Editing a nanobody against an archaeal exosome protein

The target, an exosome protein from Euryarchaeota, has this sequence: MNPFGIAWIQIETFSHATEDIEKVKSLLSKFFSFEVTYNINKTYGHFGNEINIVTVELSRNKEIKDFISNFISIIDKAHVLETLERRLDEDGILFVRMNKERVYNDDFTIDDNGDILISMKFVTYPKSREKVIENGKLLFSN

The binder, a nanobody of 114 residues, starts as: QVQLVESGGGLVQAGGSLRLSCAASGSSLSRYRLGWYRQAPGKQRELVAAILTEDLEGYADSVKGRFTLSRDNAKNTVYLQMNSLKPEDTAVYYCNVIAGSFYWGQGTQVTVSS

Predicted starting complex, target first:
Amino acid sequence: MNPFGIAWIQIETFSHATEDIEKVKSLLSKFFSFEVTYNINKTYGHFGNEINIVTVELSRNKEIKDFISNFISIIDKAHVLETLERRLDEDGILFVRMNKERVYNDDFTIDDNGDILISMKFVTYPKSREKVIENGKLLFSN
Amino acid sequence: QVQLVESGGGLVQAGGSLRLSCAASGSSLSRYRLGWYRQAPGKQRELVAAILTEDLEGYADSVKGRFTLSRDNAKNTVYLQMNSLKPEDTAVYYCNVIAGSFYWGQGTQVTVSS
């Protein structure tokens, strides 16, 4: 187990119709200091327009540690702390959203209506919501 | 604990319709990016349809124009309306949050006879 008590991290977004998928991958690469595997699901909107769902999943402890080190250096930790319990679901999954266009411009402002979804699963043994909240507070407090 | 329960499957003639339901307890579905997946025997699980934003949904090429997502926030439920069903649509259908594969439900069997 990594020192954060995180079992996995997922980042996902989507590309509109003719948006360059390689630009979307490049945008997501800003969250990683290492090479990742991009899972791409091609879908079509109601009017037949192409929409690609782009996902990265991390489950290795080294990748989780490296991701977290970068993540806490770029996000508004105070905002996450202030809203922490609201962002944690009953299964210990933390949700943070960001806006793809802002991230493209190196603006990592939290946007709860954003099209980038970052999810991380906190675990404790034994299972404890209070302990999950405590671990989240430690993570985002420096 | 968030639970997703699929229902609405069954046996239907080709050309027929079914409506699948994905009901959630424990948390609002708006928090998650939900997708419907299906898996036929001997095949990999594939994404069929996904809710991307409040106003945007995506569909696999094989089902576009035939399947439609909808949601009822009061019932915390997402529906997959499946029309013009083909034998190739025969599969177990799963509803899942994209956040992790850890919470796959039991699925609901859809069988389309010719």
């Amino acid at each position: 187990m990594n020192p954060f008590g995180i079992a996995w991290i997922q980042i996902e977004t989507f590309s509109h119709a003719t948006e360059d998928i390689e630009k979307v991958k490049s945008l997501l690469s800003k969250f990683f200091s290492f090479e990742v595997t991009y899972n791409i699901n091609k879908t079509y909107g109601h009017f037949g327009n192409e929409i690609n769902i782009v996902t990265v999943e991390l489950s290795r402890n080294k990748e989780i540690k490296d991701f977290i080190s970068n993540f806490i250096s770029i996000i508004d930790k105070a905002h996450v702390l202030e809203t922490l319990e609201r962002r944690l679901d009953e299964d210990g999954i933390l949700f943070v959203r960001m806006n793809k266009e802002r991230v493209y411009n190196d603006d990592f402002t939290i946007d709860d209506n954003g099209d980038i979804l970052i999810s991380m699963k906190f675990v404790t043994y034994p299972k404890s919501r209070e302990k999950v909240i405590e671990n989240g507070k430690l993570l985002f407090s420096n | 604990q968030v639970q997703l329960v699929e229902s609405g499957g069954g046996l239907v003639q080709a050309g027929g319709s079914l409506r699948l339901s994905c009901a959630a307890s424990g948390s609002s579905l708006s928090r998650y990016r939900l997708g419907w997946y299906r898996q036929a025997p001997g095949k990999q699980r594939e994404l069929v349809a996904a809710i991307l934003t409040e106003d945007l949904e995506g569909y696999a090429d094989s089902v576009k124009g035939r399947f439609t997502l909808s949601r009822d926030n009061a019932k915390n439920t997402v529906y997959l309306q499946m029309n013009s069903l083909k034998p190739e649509d025969t599969a177990v259908y799963y509803c899942n949050v994209i956040a992790g594969s850890f919470y796959w439900g039991q699925g609901t069997q859809v069988t389309v006879s010719s």

The site lies mostly on the target's strands. It includes hydrophobic F14, I51 and I53, polar Q10 and E12, an edge at Y44, and a region around F95 and R97 bordered by acidic D89, E90 and D91. Numbering is sequential along each chain, without an antibody scheme.

Every structure and outcome here is computed, with a predicted interface score judging each mutant in place of an experiment. Edits are always to the binder, and each mutant is built on and compared with the current lead, initially the starting design.

We begin with G26F, R31D, L52D and A99I. In CDR1, G26 grazes target E90, while R31 rests on D89 and F95 and hydrogen-bonds to R86 and R97. L52, in CDR2, lies against target F14, I51 and I53, and A99, in CDR3, bonds to Q10 through its backbone. The result is a large predicted loss, with no reliable pose. Aspartates beside acidic D89 and on a hydrophobic patch are plausible causes.

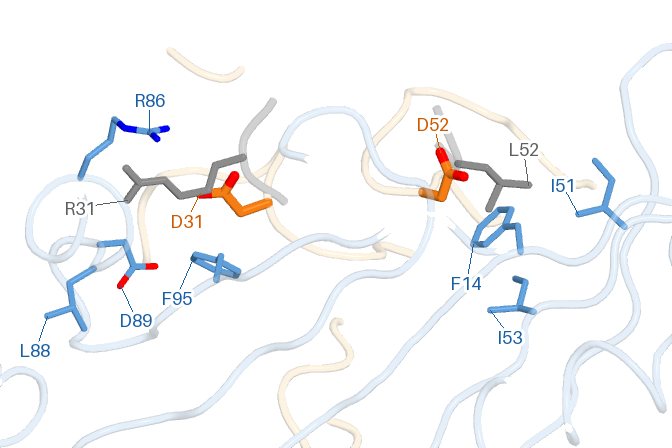
Binder edits R31D and L52D near target F14, I51, I53, D89 and F95, with old side chains gray, new ones orange and target residues blue. Each close-up shows one of several predicted models, with close polar atoms joined by dashes; the text follows the consensus of the predictions, so the two can differ.

Next come Y32N, R33M, E57R and A99G. Y32 hydrogen-bonds to target D89 and touches F95, and R33 forms a salt bridge with E12. Binder E57 skims the target's Y44 edge, and A99 bonds to Q10. Computed binding goes down. N32 keeps F95 but loses D89, and M33 touches target E12, F14 and L117 without the bridge. Those lost polar contacts may matter, though the edits cannot be separated.

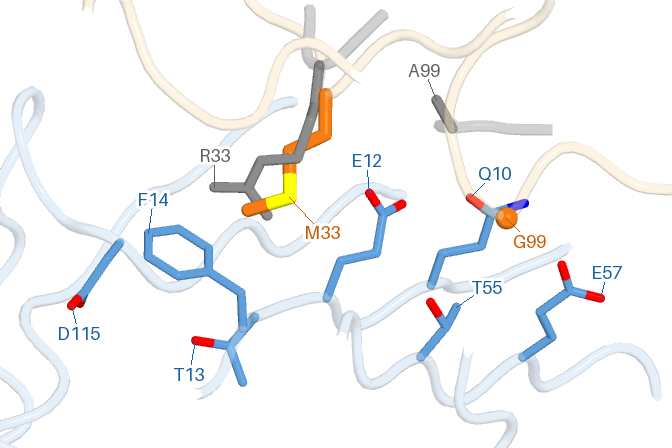
R33M and A99G, with target Q10, E12, T13 and F14.

R33A and L52Y replace the arginine bridging to target E12 and the leucine on the F14 patch. Predicted affinity falls sharply. A33 hardly reaches E12, and Y52 gains a hydrogen bond to target T43 but leaves F14. Both positions lose F14, which may outweigh the new bond.

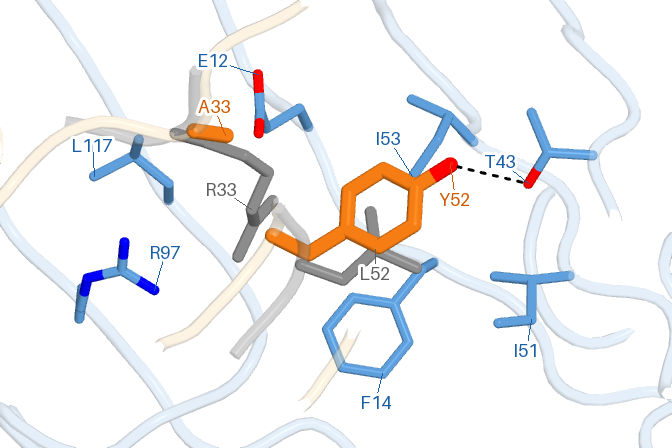
R33A and L52Y beside target E12, F14, T43, I51 and I53.

Now take G26M, Y32F, L52F and Y59E. The old residues sit, respectively, near target E90, against D89 and F95, on the F14 patch, and backbone to backbone with Y44. This mutant is far inferior by the score and has no dependable pose. F32 lacks the hydroxyl to bond with D89, and F52 may fit poorly, but neither idea can be checked against contacts.

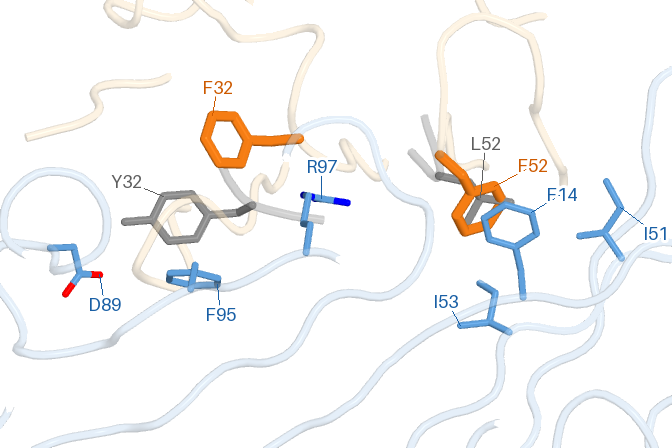
L52F and Y32F, with target F14, I51, I53, D89 and F95.

The next mutant combines Y32N, G58N, G100L and Y103L. Y32 contacts target D89 and F95, G58 brushes T43 and Y44, G100 bonds to Q10 through its backbone, and Y103 has no consistent partner. Computed binding drops steeply, and the placement becomes uncertain. Replacing glycines could crowd the interface or restrict the backbone, though the cause remains open.

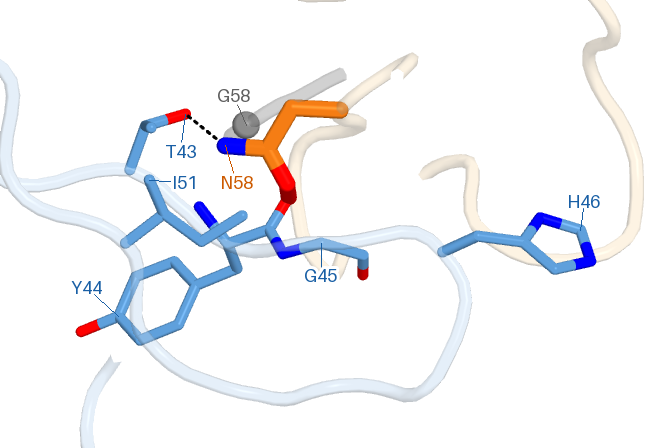
G58N next to target T43, Y44 and G45.

Consider S30R, Y32I, Y59R and G100A. S30 lies at the fringe of target R97, Y32 bonds to D89, and the backbones of Y59 and G100 bond to Y44 and Q10. This is a predicted loss. R30 and R59 add hydrogen bonds to target R97 and G45, while I32 and A100 give up those to D89 and Q10. The new bonds apparently fail to compensate.

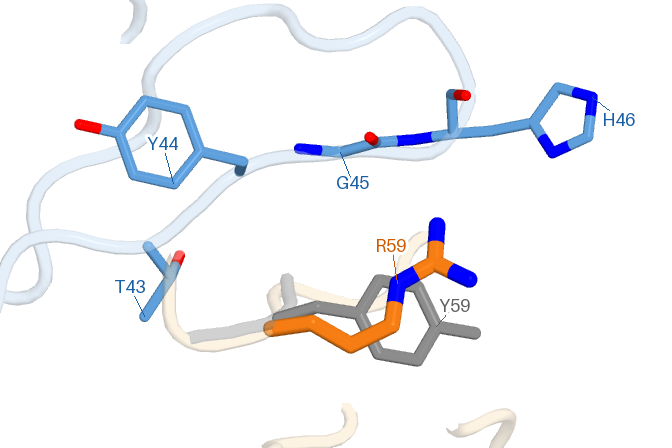
Y59R alongside target Y44, G45 and H46.

G26S, S27D, R31G and Y32M all fall in CDR1. G26 and S27 skirt the target's acidic loop, while R31 and Y32 both meet D89 and F95. Predicted affinity falls a long way. M32 still touches both but makes no hydrogen bond, D27 has no steady partner, and G31 loses the bonds to target R86 and R97. Removing the arginine's reach while adding negative charge near an acidic loop probably hurts.

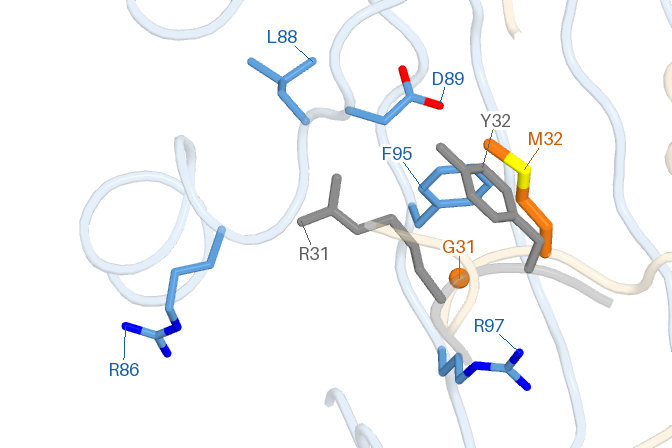
R31G and Y32M, with target R86, D89, F95 and R97.

Y32R and L52I change the tyrosine on target D89 and F95 and the leucine on F14, I51 and I53. The pair is superior by the score and becomes the current lead. R32 keeps F95, I52 keeps the whole patch, and binder R31 adds a bond to the backbone of target R87. The D89 hydrogen bond disappears, so it is evidently dispensable. Positive charge near the acidic loop or a snugger isoleucine could explain the gain.

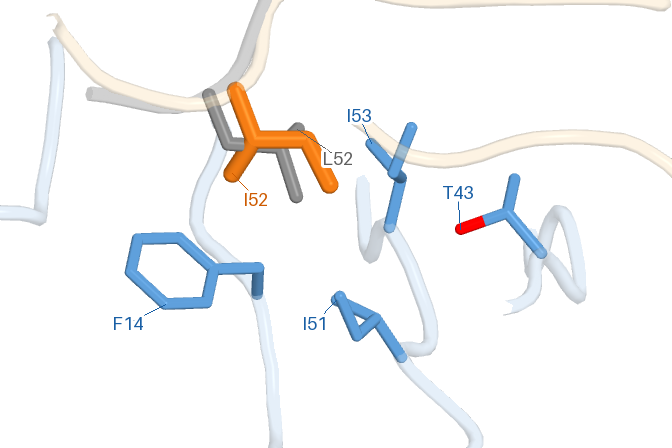
L52I against target F14, I51 and I53.

On that background come S27M and Y59H. S27 now makes a backbone hydrogen bond to target E90, and Y59 still pairs with Y44. Computed binding goes down. M27 loses its bond, and although H59 preserves the backbone pairing, binder K64 comes off target Y44. Loosening at either edge could be responsible.

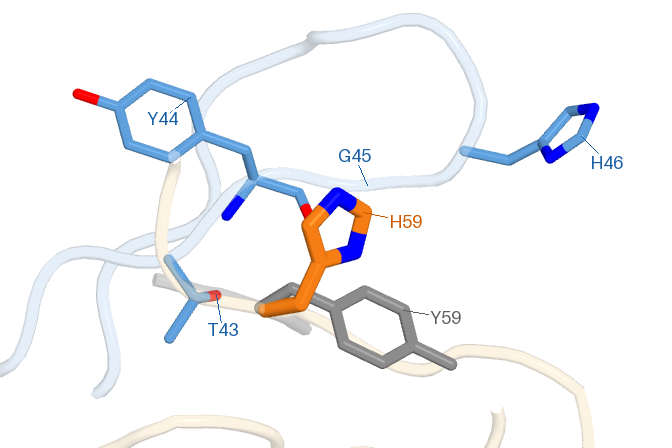
Y59H near target T43, Y44 and G45.

Then we have S27G, L56Q, G58R and A99P. S27 bonds to target E90, L56 covers F14 and I51, G58 lies close to T43 and Y44, and A99 rests on Q10 and E12. A large predicted loss follows, without a trustworthy pose. Glutamine puts a polar group on the hydrophobic patch and proline removes a backbone hydrogen-bond donor, so there are several suspects.

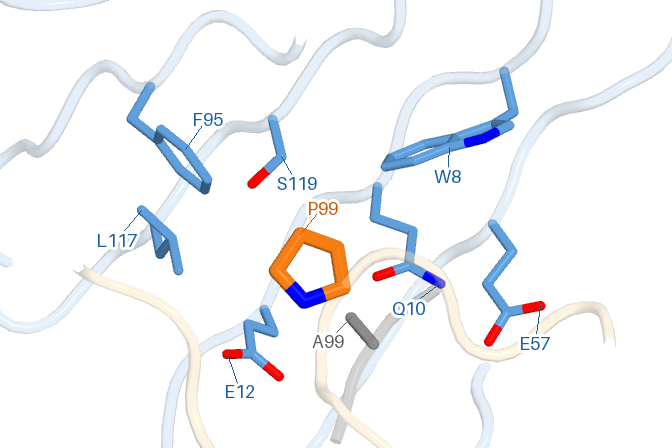
A99P, with target W8, Q10 and E12.

R33M returns, now with E57I. R33 bridges to target E12 but also sits near the like charge of R97, and binder E57 lightly touches Y44 through H46 and I51. Predicted affinity rises, and both edits join the current lead. M33 lies across target E12, T13 and F14 and makes a backbone bond to E12, binder R32 gains a bond to Q10, and I57 stays peripheral. Closer packing and relief from repulsion may help. Since R33M also appeared in a losing mutant, its value may depend on the accompanying edits.

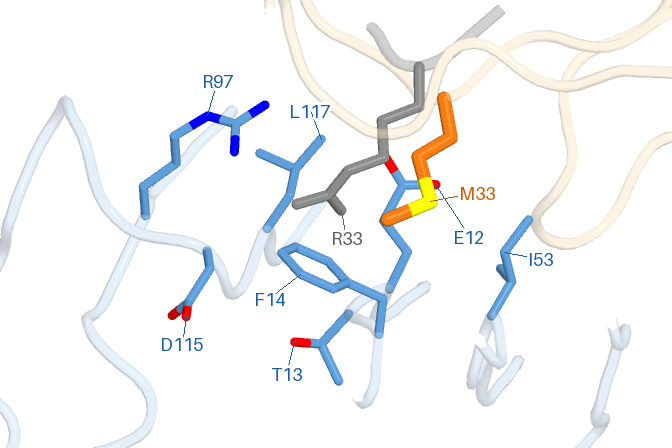
R33M among target E12, T13, F14 and R97.

R31W and Y59P alter the arginine bonded to target R86, R87 and R97 and the tyrosine paired with Y44. The mutant is much inferior by the score. W31 retains several contacts, but P59 loses Y44, the binder shifts, and the bonds from R32 to target Q10 and M33 to E12 vanish. Proline's missing amide hydrogen offers one explanation, and tryptophan's bulk another.

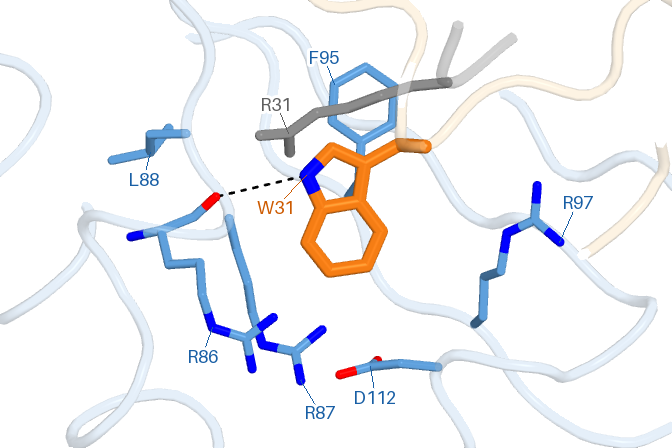
R31W, with target R86, R87, F95 and R97.

With S30R and G100H, we change a serine that has no regular partner and a glycine that only grazes target Q10 and E57. Computed binding is essentially unchanged, so the current lead stays. R30 finds no partner either, and H100 remains marginal. Both positions seem to have room for these larger side chains.

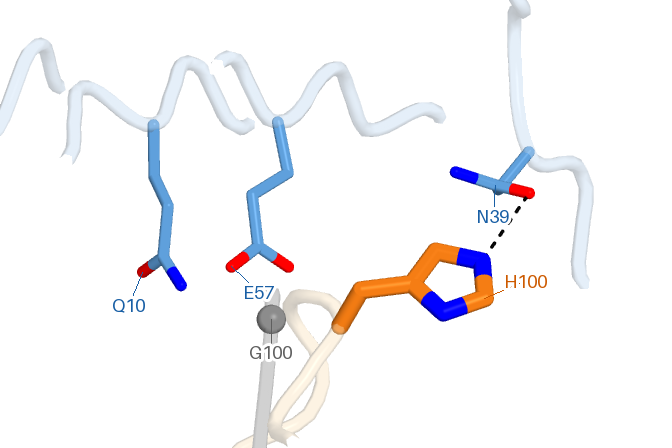
G100H near target Q10, N39 and E57.

I52T and L56F edit residues that share target F14 and I51, with I52 also reaching I53. Predicted affinity falls heavily. T52 keeps only F14, F56 trades I51 for H16, and binder E54 ends up near the like charge of target D115. Uncovering the target's isoleucines is a likely cost.

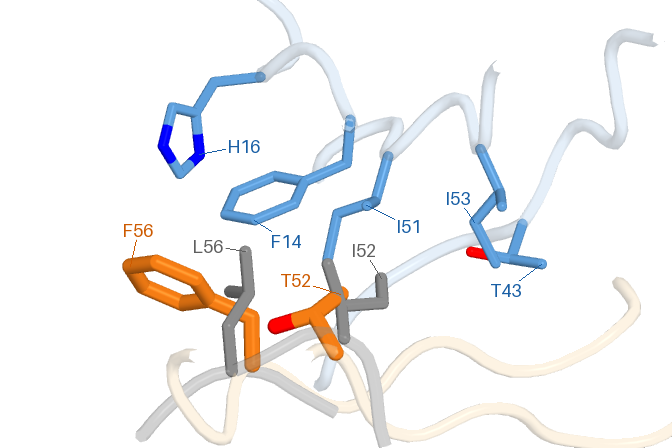
I52T and L56F, with target F14, H16, I51 and I53.

Next are M33L and G58L. M33 spans target E12 through F14, and G58 just meets T43 and Y44. Computed binding goes far down. The pose moves, L58 lands on target F14 and I51, and L33 loses T13, F14 and the backbone bond to E12. A side chain at 58 may push the binder out of register, or branched leucine may fit less well than flexible methionine.

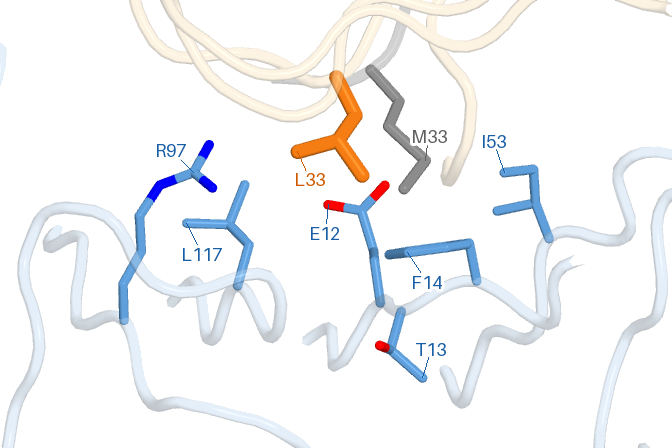
M33L beside target E12, T13, F14 and L117.

Now consider I57Y, A99W, G100H and F102G. I57 skims target Y44, G45 and I51, and A99 contacts Q10 and T55. G100 grazes target Q10 and E57, while F102 rests on W8 and E57. This is a predicted gain, and the mutant becomes the current lead. W99 takes over target W8 as G102 withdraws, H100 touches N39 and makes a backbone bond to target E57, and Y57 remains peripheral. G100H was in a neutral mutant earlier, so the benefit may come from CDR3 rearranging as a whole.

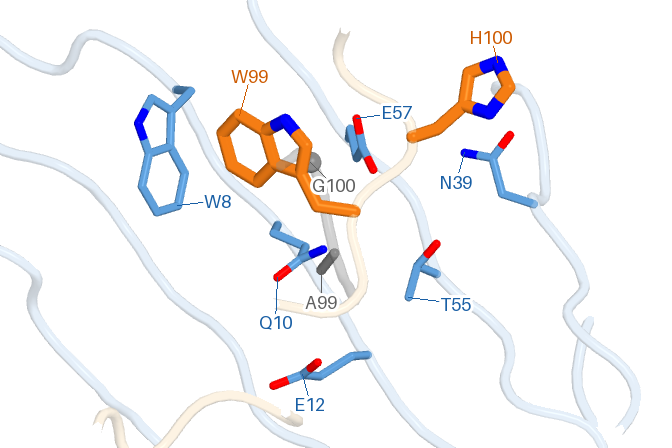
A99W and G100H, with target W8, Q10, N39 and E57.

That mutant is the best overall, far superior to the start by the score and with a confidently predicted interface. It carries Y32R, R33M, L52I, E57Y, A99W, G100H and F102G.

Its sequence is: QVQLVESGGGLVQAGGSLRLSCAASGSSLSRRMLGWYRQAPGKQRELVAAIITEDLYGYADSVKGRFTLSRDNAKNTVYLQMNSLKPEDTAVYYCNVIWHSGYWGQGTQVTVSS

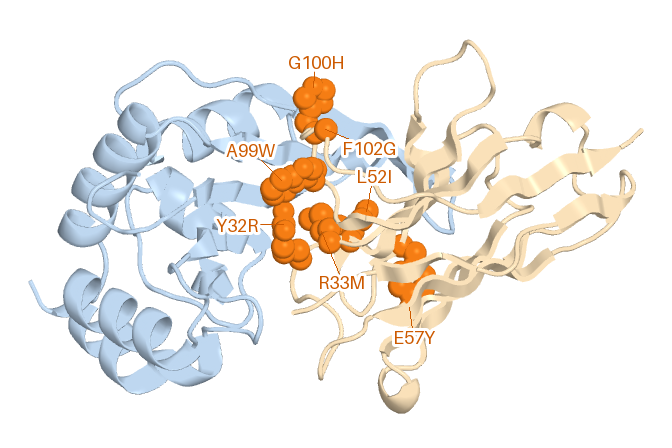
The whole final complex, with the target pale blue, the binder pale orange and side chains that differ from the start as orange spheres.

What does this target want? Because the edits came in groups, the lessons are inferences. The predictions favor aliphatic cover over target F14, I51 and I53, supplied by binder I52 and L56, with flexible M33 reaching across from target E12. They favor arginines at binder 31 and 32, which touch target F95 and hydrogen-bond to R86, R97 and Q10, and a small polar S27 beside the acidic loop. At the Y44 edge they favor binder G58 and Y59, with the backbone pairing intact. In CDR3, they favor aromatic W99 on target W8, together with H100 and G102.

The predictions argue against polar or aromatic replacements at binder 52 and 56, acidic residues in CDR1 near target D89, shorter side chains at 33, any tested side chain at 58, and proline at 59 or 99. A salt bridge to target E12 appears optional, while designs that keep the hydrophobic patch covered and the pose in register tend to fare best in the models.